Mutating a minibinder against a Kribbella PemK/MazF family toxin

The target is a type II toxin-antitoxin system PemK/MazF family toxin from Kribbella.

Target sequence: MSGPTEEVPAMSLLGVPVRRPAIQTAYWMPHELYDETDDRDHPVLVVSVDEVTRMAQVVTRTSNVGAGGPRAVSHPPEPQLQLDKPGWWRVFKRHHVPWVHFADEDVDVLGKIDAKTWERVLQALTGTEGPL

Starting binder: MREERRRELERLRREFRRNPDIPLGPRLADIARRFGARQARGELSPRERARLRRHGYDPDEGLSDEEIRAYKRMRAYRHRVYELVHELLL

Computed backbone of the complex, before any changes:
């Protein structure tokens, strides 16, 4: 199933690949790369990209009912993005992730989420932490 | 500052190659222990299992405690390398 996935060109520094993350795009990411204290890998959604700091802000997806936390944004299964289960975006907690983490060999690009869910995520993020 | 970070990266790469058994700190050991518990409960996702296979492990037989620690140590090492590379990008 070839859904279009926006592919951001990778670059390399001292043999370590670096990739600019794409906004509105989901990735599957090992937990160490966004939160060392988590014990499970999750899909993450890029909600902002900072060109100066070379960081992105992401929120995680959970499929555990009730684990979405305050203002969680539901997102039905979307198999084209390899999101086979119903889930919720945990907008109450953003993670700050360096661009270099997005090129790790264990990170998979899942794809851009639909505009309606994206709008709901943006609305839910208003007032949760600092600016995007 | 950039030259110093570059030298630090080179030292880390050398150190990791020379001493692959560098012990995990208490936090990383706890992470490895929790991973082992998830494995014992059959809770590793298909993506986690595929990733383990890419790194040469057999999740169908399960990873031993030593294999879990080695895997998590390698991921911790990568994380440290990425911190240094990120600082060089700034």
């Amino acid at each position: 199933m070839s859904g279009p996935t926006e592919e951001v060109p990778a670059m390399s520094l001292l043999g370590v690949p670096v990739r600019r993350p794409a906004i509105q795009t989901a990735y599957w990411m090992p937990h160490e790369l966004y939160d060392e204290t988590d014990d499970r890998d999750h899909p993450v959604l890029v909600v902002s990209v900072d060109e100066v700091t070379r960081m992105a802000q992401v929120v995680t997806r959970t499929s555990n009912v009730g684990a979405g936390g305050p203002r969680a944004v539901s997102h039905p299964p979307e198999p084209q993005l390899q999101l086979d289960k119903p889930g919720w975006w945990r907008v109450f907690k953003r993670h700050h992730v360096p661009w270099v983490h997005f090129a790790d060999e264990d990170v998979d690009v899942l794809g851009k989420i639909d505009a309606k869910t994206w709008e709901r995520v943006l609305q839910a993020l208003t007032g949760t932490e600092g600016p995007l | 500052m950039r030259e110093e970070r570059r030298r630090e990266l080179e030292r880390l790469r050398r150190e990791f190659r020379r001493n692959p058994d560098i012990p995990l700190g208490p936090r990383l050991a706890d992470i490895a222990r929790r991973f082992g518990a998830r494995q014992a409960r059959g809770e590793l996702s298909p993506r986690e299992r595929a990733r383990l296979r890419r790194h040469g492990y057999d999740p169908d037989e399960g990873l031993s405690d030593e294999e879990i620690r080695a895997y998590k140590r390698m991921r911790a090492y990568r994380h440290r390398v990425y911190e240094l590379v990120h600082e060089l990008l700034l």

All structures and binding effects described here are computed, not measured.

Mutant 1. The form of the binder carrying Leu9 to Val, Arg34 to Tyr and Arg54 to Ile is predicted to grip the target less tightly. Val9 still rests on target Leu14. Tyr34 stays against target Asp39 but lacks arginine's hydrogen bond to the Thr37 backbone, and Ile54 gives up a salt bridge to target Asp106. Lost polar contacts may be responsible, though no mutation is isolated. The starting design remains the running best.

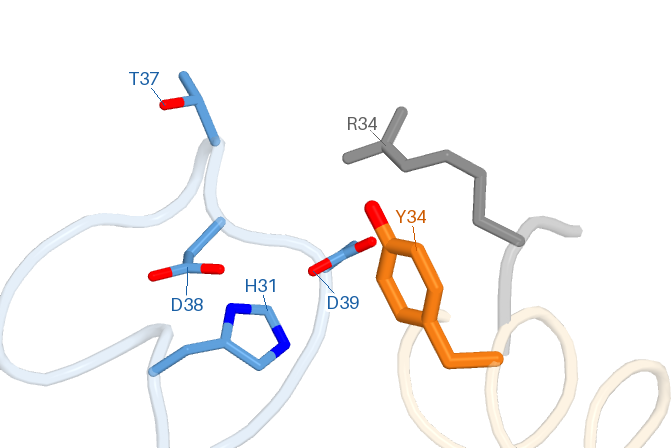
Arg34 to Tyr near target Thr37, Asp38 and Asp39, with the old side chain gray, the new one orange and target residues blue. Each close-up shows one of several predicted models, with close polar atoms joined by dashes; the text counts only contacts that most of the models share.

Mutant 2. Relative to the running best, Lys72 to Trp strengthens the predicted association. In helix 4, the lysine hydrogen-bonds to target His31 and pairs with Glu32. Tryptophan instead lies against His31, while binder His79 gains contact with target Glu32 and Leu33. Burying more surface here may outweigh the lost polar bonds. Trp72 is carried forward.

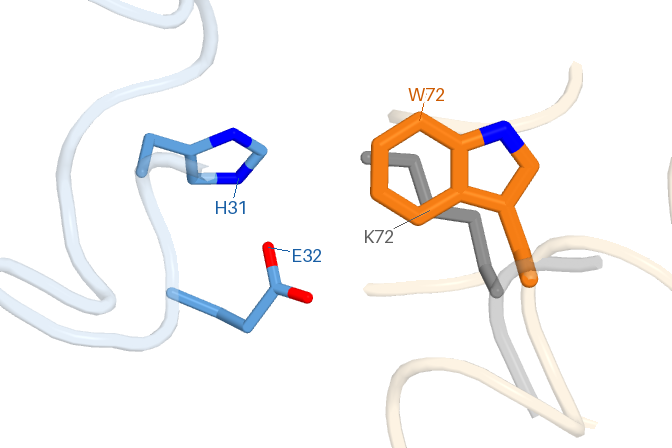
Lys72 to Trp beside target His31 and Glu32.

Mutant 3. Introduced into the running best, Asp21 to Asn produces no net change in computed binding. Neither side chain at this loop position holds a lasting contact with the target, so its charge probably matters little. Asp21 stays.

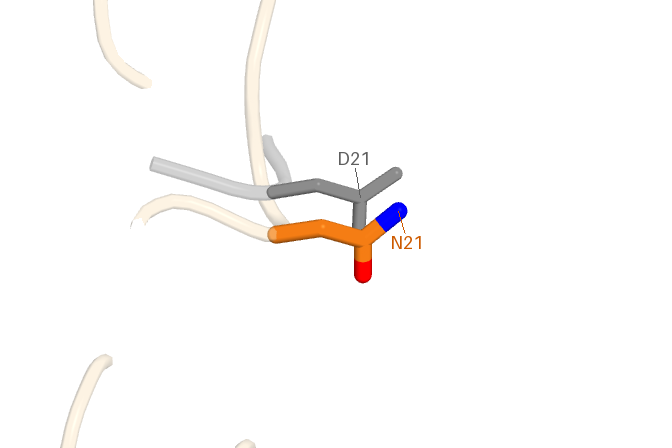
Asp21 to Asn, with no target residue close enough to draw.

Mutant 4. Introducing Arg47 to Lys leaves the predicted affinity about the same. Lysine in helix 3 preserves the contact with target Trp28 and the hydrogen bond to target Gln82, but drops the salt bridge to Asp108. That bridge may be dispensable, or offset by binder Arg51's new contacts with target Pro30 and the Asp106 backbone. Arg47 stays.

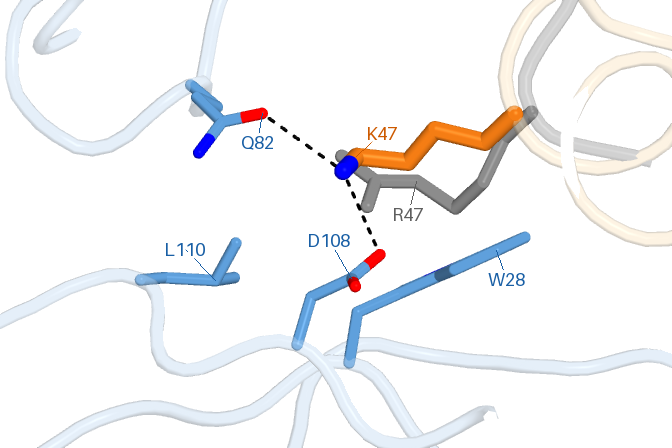
Arg47 to Lys among target Trp28, Gln82, Asp108 and Leu110.

Mutant 5. With Arg38 to Pro, Arg54 to Gln and Arg75 to Phe, affinity is estimated to be lower than that of the running best. Pro38 loses contact with target Arg40, and proline can distort a helix. Gln54 only grazes target Asp106. Phe75 lies against target Glu32 and Leu33 but cannot form arginine's salt bridges to Glu32 and Asp41. Stripping positive charge from beside this acidic surface is one plausible cause. None is kept.

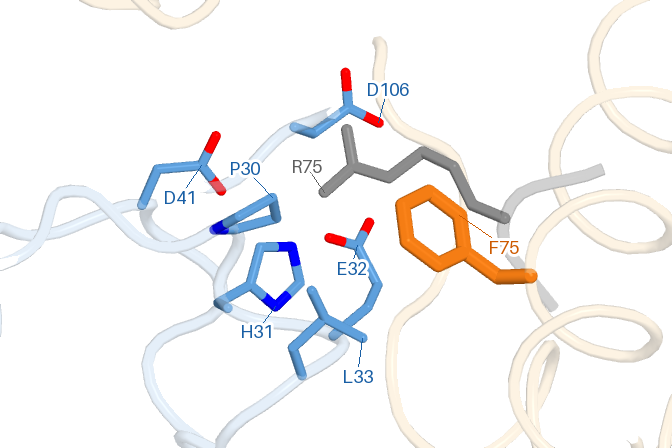
Arg75 to Phe near target Glu32, Leu33 and Asp41.

Mutant 6. If we introduce His86 to Leu, the prediction is steady binding. Near the end of helix 4, histidine sits against target Arg54, Met55 and Pro98. Leucine keeps Pro98 and reaches Val100, while binder Leu89 and Leu90 let go of target Val18 and Thr53. This looks like an even exchange of packing, and His86 stays.

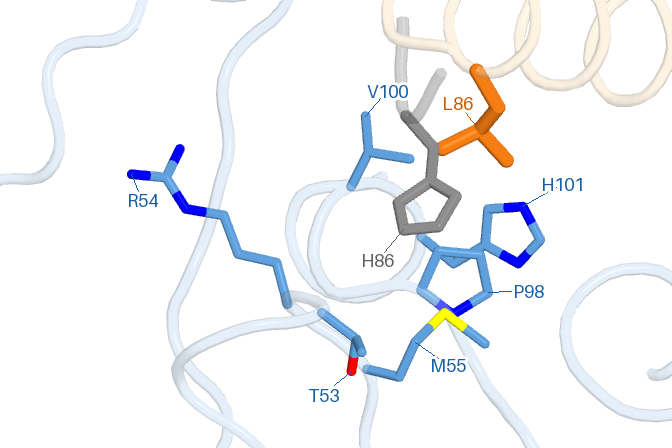
His86 to Leu near target Arg54, Met55, Pro98 and Val100.

Mutant 7. The Leu89 to Val form is predicted to grip the target about as tightly. The shorter side chain still meets target Leu13 but no longer reaches Val18, suggesting that the latter contact adds little. Leu89 stays.

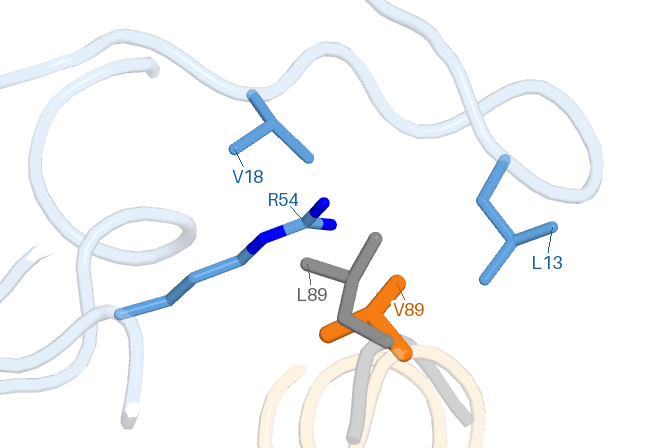
Leu89 to Val beside target Leu13 and Val18.

Mutant 8. Relative to the running best, combining Arg47 to Ser, Arg51 to Asn and Arg54 to Tyr greatly weakens the predicted association. These helix 3 arginines form salt bridges with target Asp108, Asp41 and Asp106, respectively. The mutant cannot be placed reliably on the target, so its contacts are unknown. The helix probably needs positive charge opposite these aspartates, though the individual contributions cannot be separated. All three arginines stay.

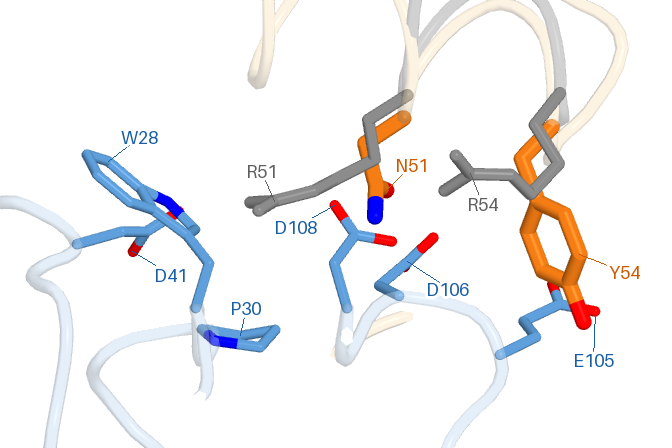
Arg54 to Tyr and Arg51 to Asn, laid onto the earlier design's pose near target Asp41, Glu105 and Asp106.

Mutant 9. Introduced into the running best, Arg6 to Tyr produces no net change in modelled binding. Arginine in helix 1 only brushes target Leu14, and tyrosine makes similarly faint contact with Leu13. The position seems peripheral, and Arg6 stays.

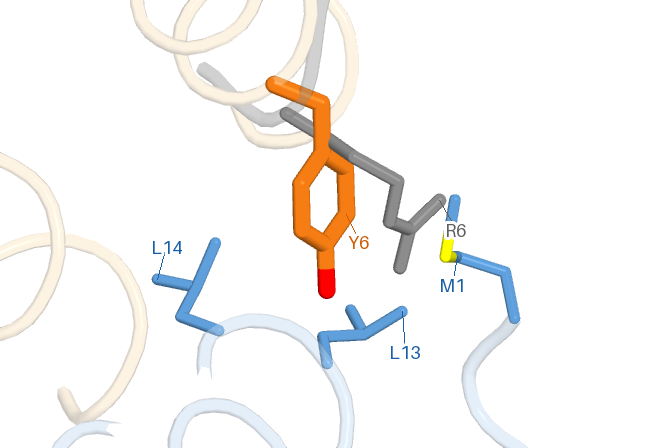
Arg6 to Tyr near target Leu13 and Leu14.

Mutant 10. Introducing Ile31 to Thr, Arg75 to Ser and Leu89 to Glu decreases the predicted affinity. Binder position 31 is marginal to the interface with either residue. Ser75 offers target Glu32 a hydrogen bond in place of salt bridges to Glu32 and Asp41. Glu89 leaves target Val18, contacts Ser12 and hydrogen-bonds to the Leu13 backbone, bringing charge onto a hydrophobic patch. Either of these last two mutations could be costly. None is kept.

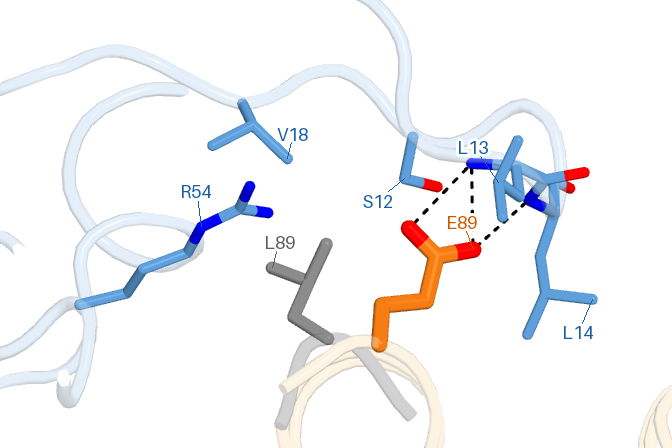
Leu89 to Glu near target Ser12, Leu13 and Val18.

Mutant 11. The Tyr71 to Phe mutant's affinity is estimated to be higher than that of the running best. Neither ring makes steady contact with the target, so direct contacts do not explain this. Elsewhere, binder Arg27 gains a hydrogen bond to the target's Glu32 backbone and a salt bridge to Asp35, while other contacts lapse, including binder Trp72 against target His31. Removing the hydroxyl may shift how the helices sit. Phe71 is carried forward.

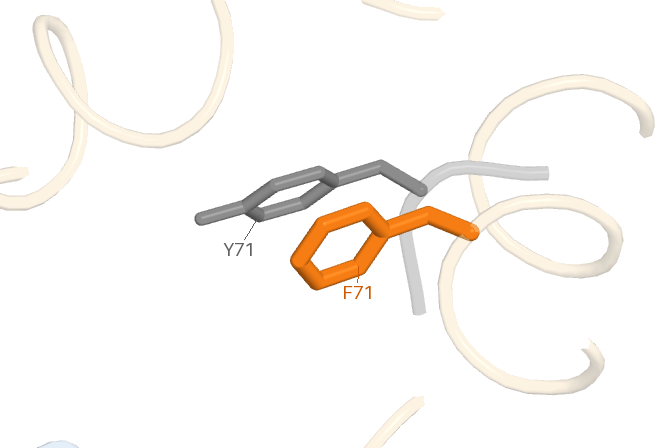
Tyr71 to Phe, with no target residue within drawing range.

Mutant 12. If we introduce Phe16 to Tyr, Arg78 to Lys and His79 to Leu, the prediction is tighter binding. Binder position 16 has no persistent target contact before or after, and Lys78 preserves the salt bridge to target Glu105. Leu79 settles against target Glu32, which histidine only skims. Closer packing may help, but the credit belongs to the set. All three are carried forward.

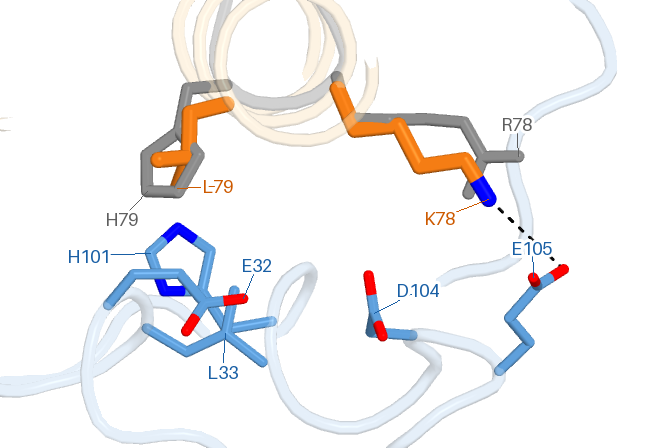
His79 to Leu and Arg78 to Lys near target Glu32, Leu33, Asp104 and Glu105.

Mutant 13. The Lys78 to Ile form is expected to grip the target about as tightly. Isoleucine forfeits the salt bridge to target Glu105 and scarcely reaches Asp104. Salt bridges exposed to water often contribute little, which may be the case here. Lys78 stays.

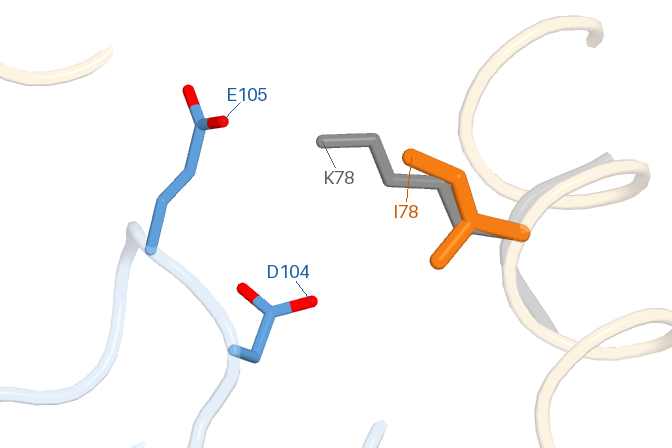
Lys78 to Ile beside target Asp104 and Glu105.

Mutant 14. Relative to the running best, Tyr82 to Gln does not appreciably alter the predicted association. Tyrosine in helix 4 nestles among target Val16, Leu33, Val100 and His101 and hydrogen-bonds to Asp104. Glutamine loses Val16 and Leu33 but keeps the rest, including the hydrogen bond, so the ring appears optional. Tyr82 stays.

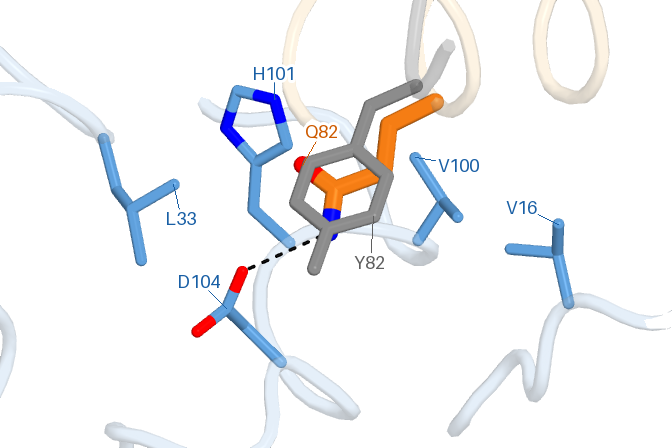
Tyr82 to Gln among target Val16, Leu33, Val100, His101 and Asp104.

Mutant 15. Introduced into the running best, binder Arg54 to Met produces no net change in computed binding. Methionine trades the salt bridge with target Asp106 for packing along Glu105 and Asp106. This cautions against blaming that bridge alone for the results of mutants 1, 5 and 8. Arg54 stays.

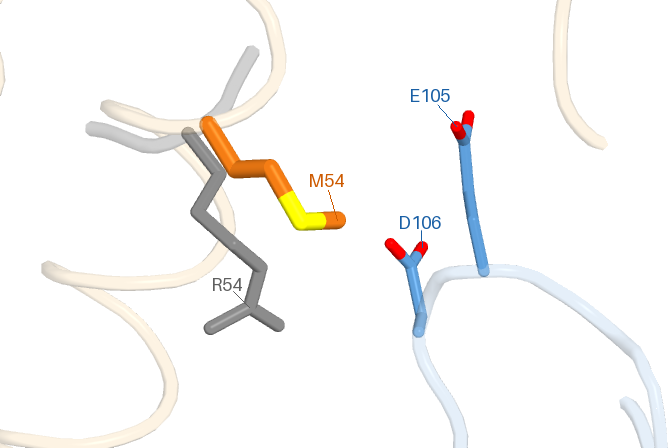
Binder Arg54 to Met beside target Glu105 and Asp106.

Mutant 16. Introducing Arg13 to Glu, Leu79 to Ile and His86 to Met decreases the predicted affinity. Glu13 loses arginine's hydrogen bond to the target's Leu14 backbone and adds negative charge to a binder facing an acidic partner. Ile79 adds target Leu33 to its Glu32 contact, and Met86 exchanges target Met55 for Val100. Binder Val85 also slips off target Leu13 and Val100. Charge reversal or disturbed packing could be responsible. None is kept.

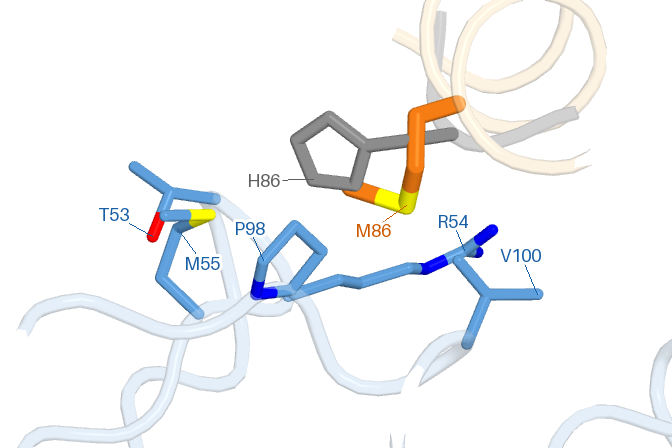
His86 to Met near target Arg54, Met55, Pro98 and Val100.

The best design overall is mutant 12, which carries Phe16 to Tyr, Tyr71 to Phe, Lys72 to Trp, Arg78 to Lys and His79 to Leu. It is predicted to bind far better than the starting design, with a confidently modelled interface.

Final binder: MREERRRELERLRREYRRNPDIPLGPRLADIARRFGARQARGELSPRERARLRRHGYDPDEGLSDEEIRAFWRMRAYKLRVYELVHELLL

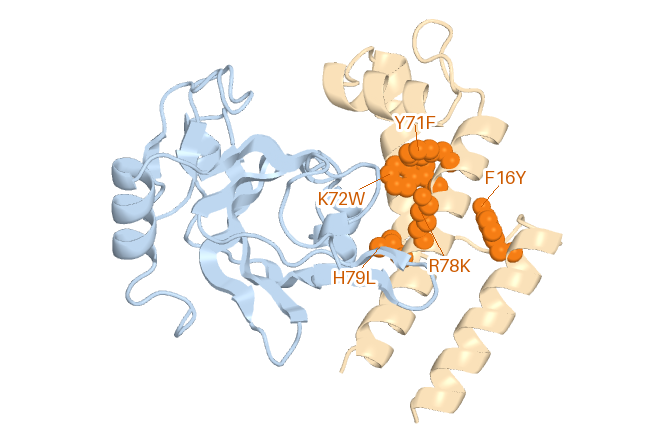
The final complex, with the target pale blue, the binder pale orange and side chains that differ from the start as orange spheres.

The predictions favor a binder that meets this target's acidic surface with positive charge. Binder Arg47, Arg51, Arg54 and Arg75 pair with target Glu32, Asp104, Asp106 and Asp108, supported by hydrogen bonds from binder His55. Individual salt bridges from positions 47, 54 or 78 appear expendable. Beside target His31 and Glu32, the predictions favor a large aromatic at binder position 72 and accommodate leucine at 79, with phenylalanine at 71 apparently helping indirectly.

The target's hydrophobic patch of Leu13, Val16, Val18 and Val100 is best met with nonpolar side chains at binder positions 85, 88 and 89. Nearby, position 82 can be tyrosine or glutamine, both hydrogen-bonding to target Asp104, and position 86 can be histidine or leucine. The predictions argue most strongly against removing the arginines at 47, 51 and 54 together. Losing Arg75, placing proline at 38, or adding glutamate at 13 or 89 also seems worth avoiding, though each was tried only alongside other mutations.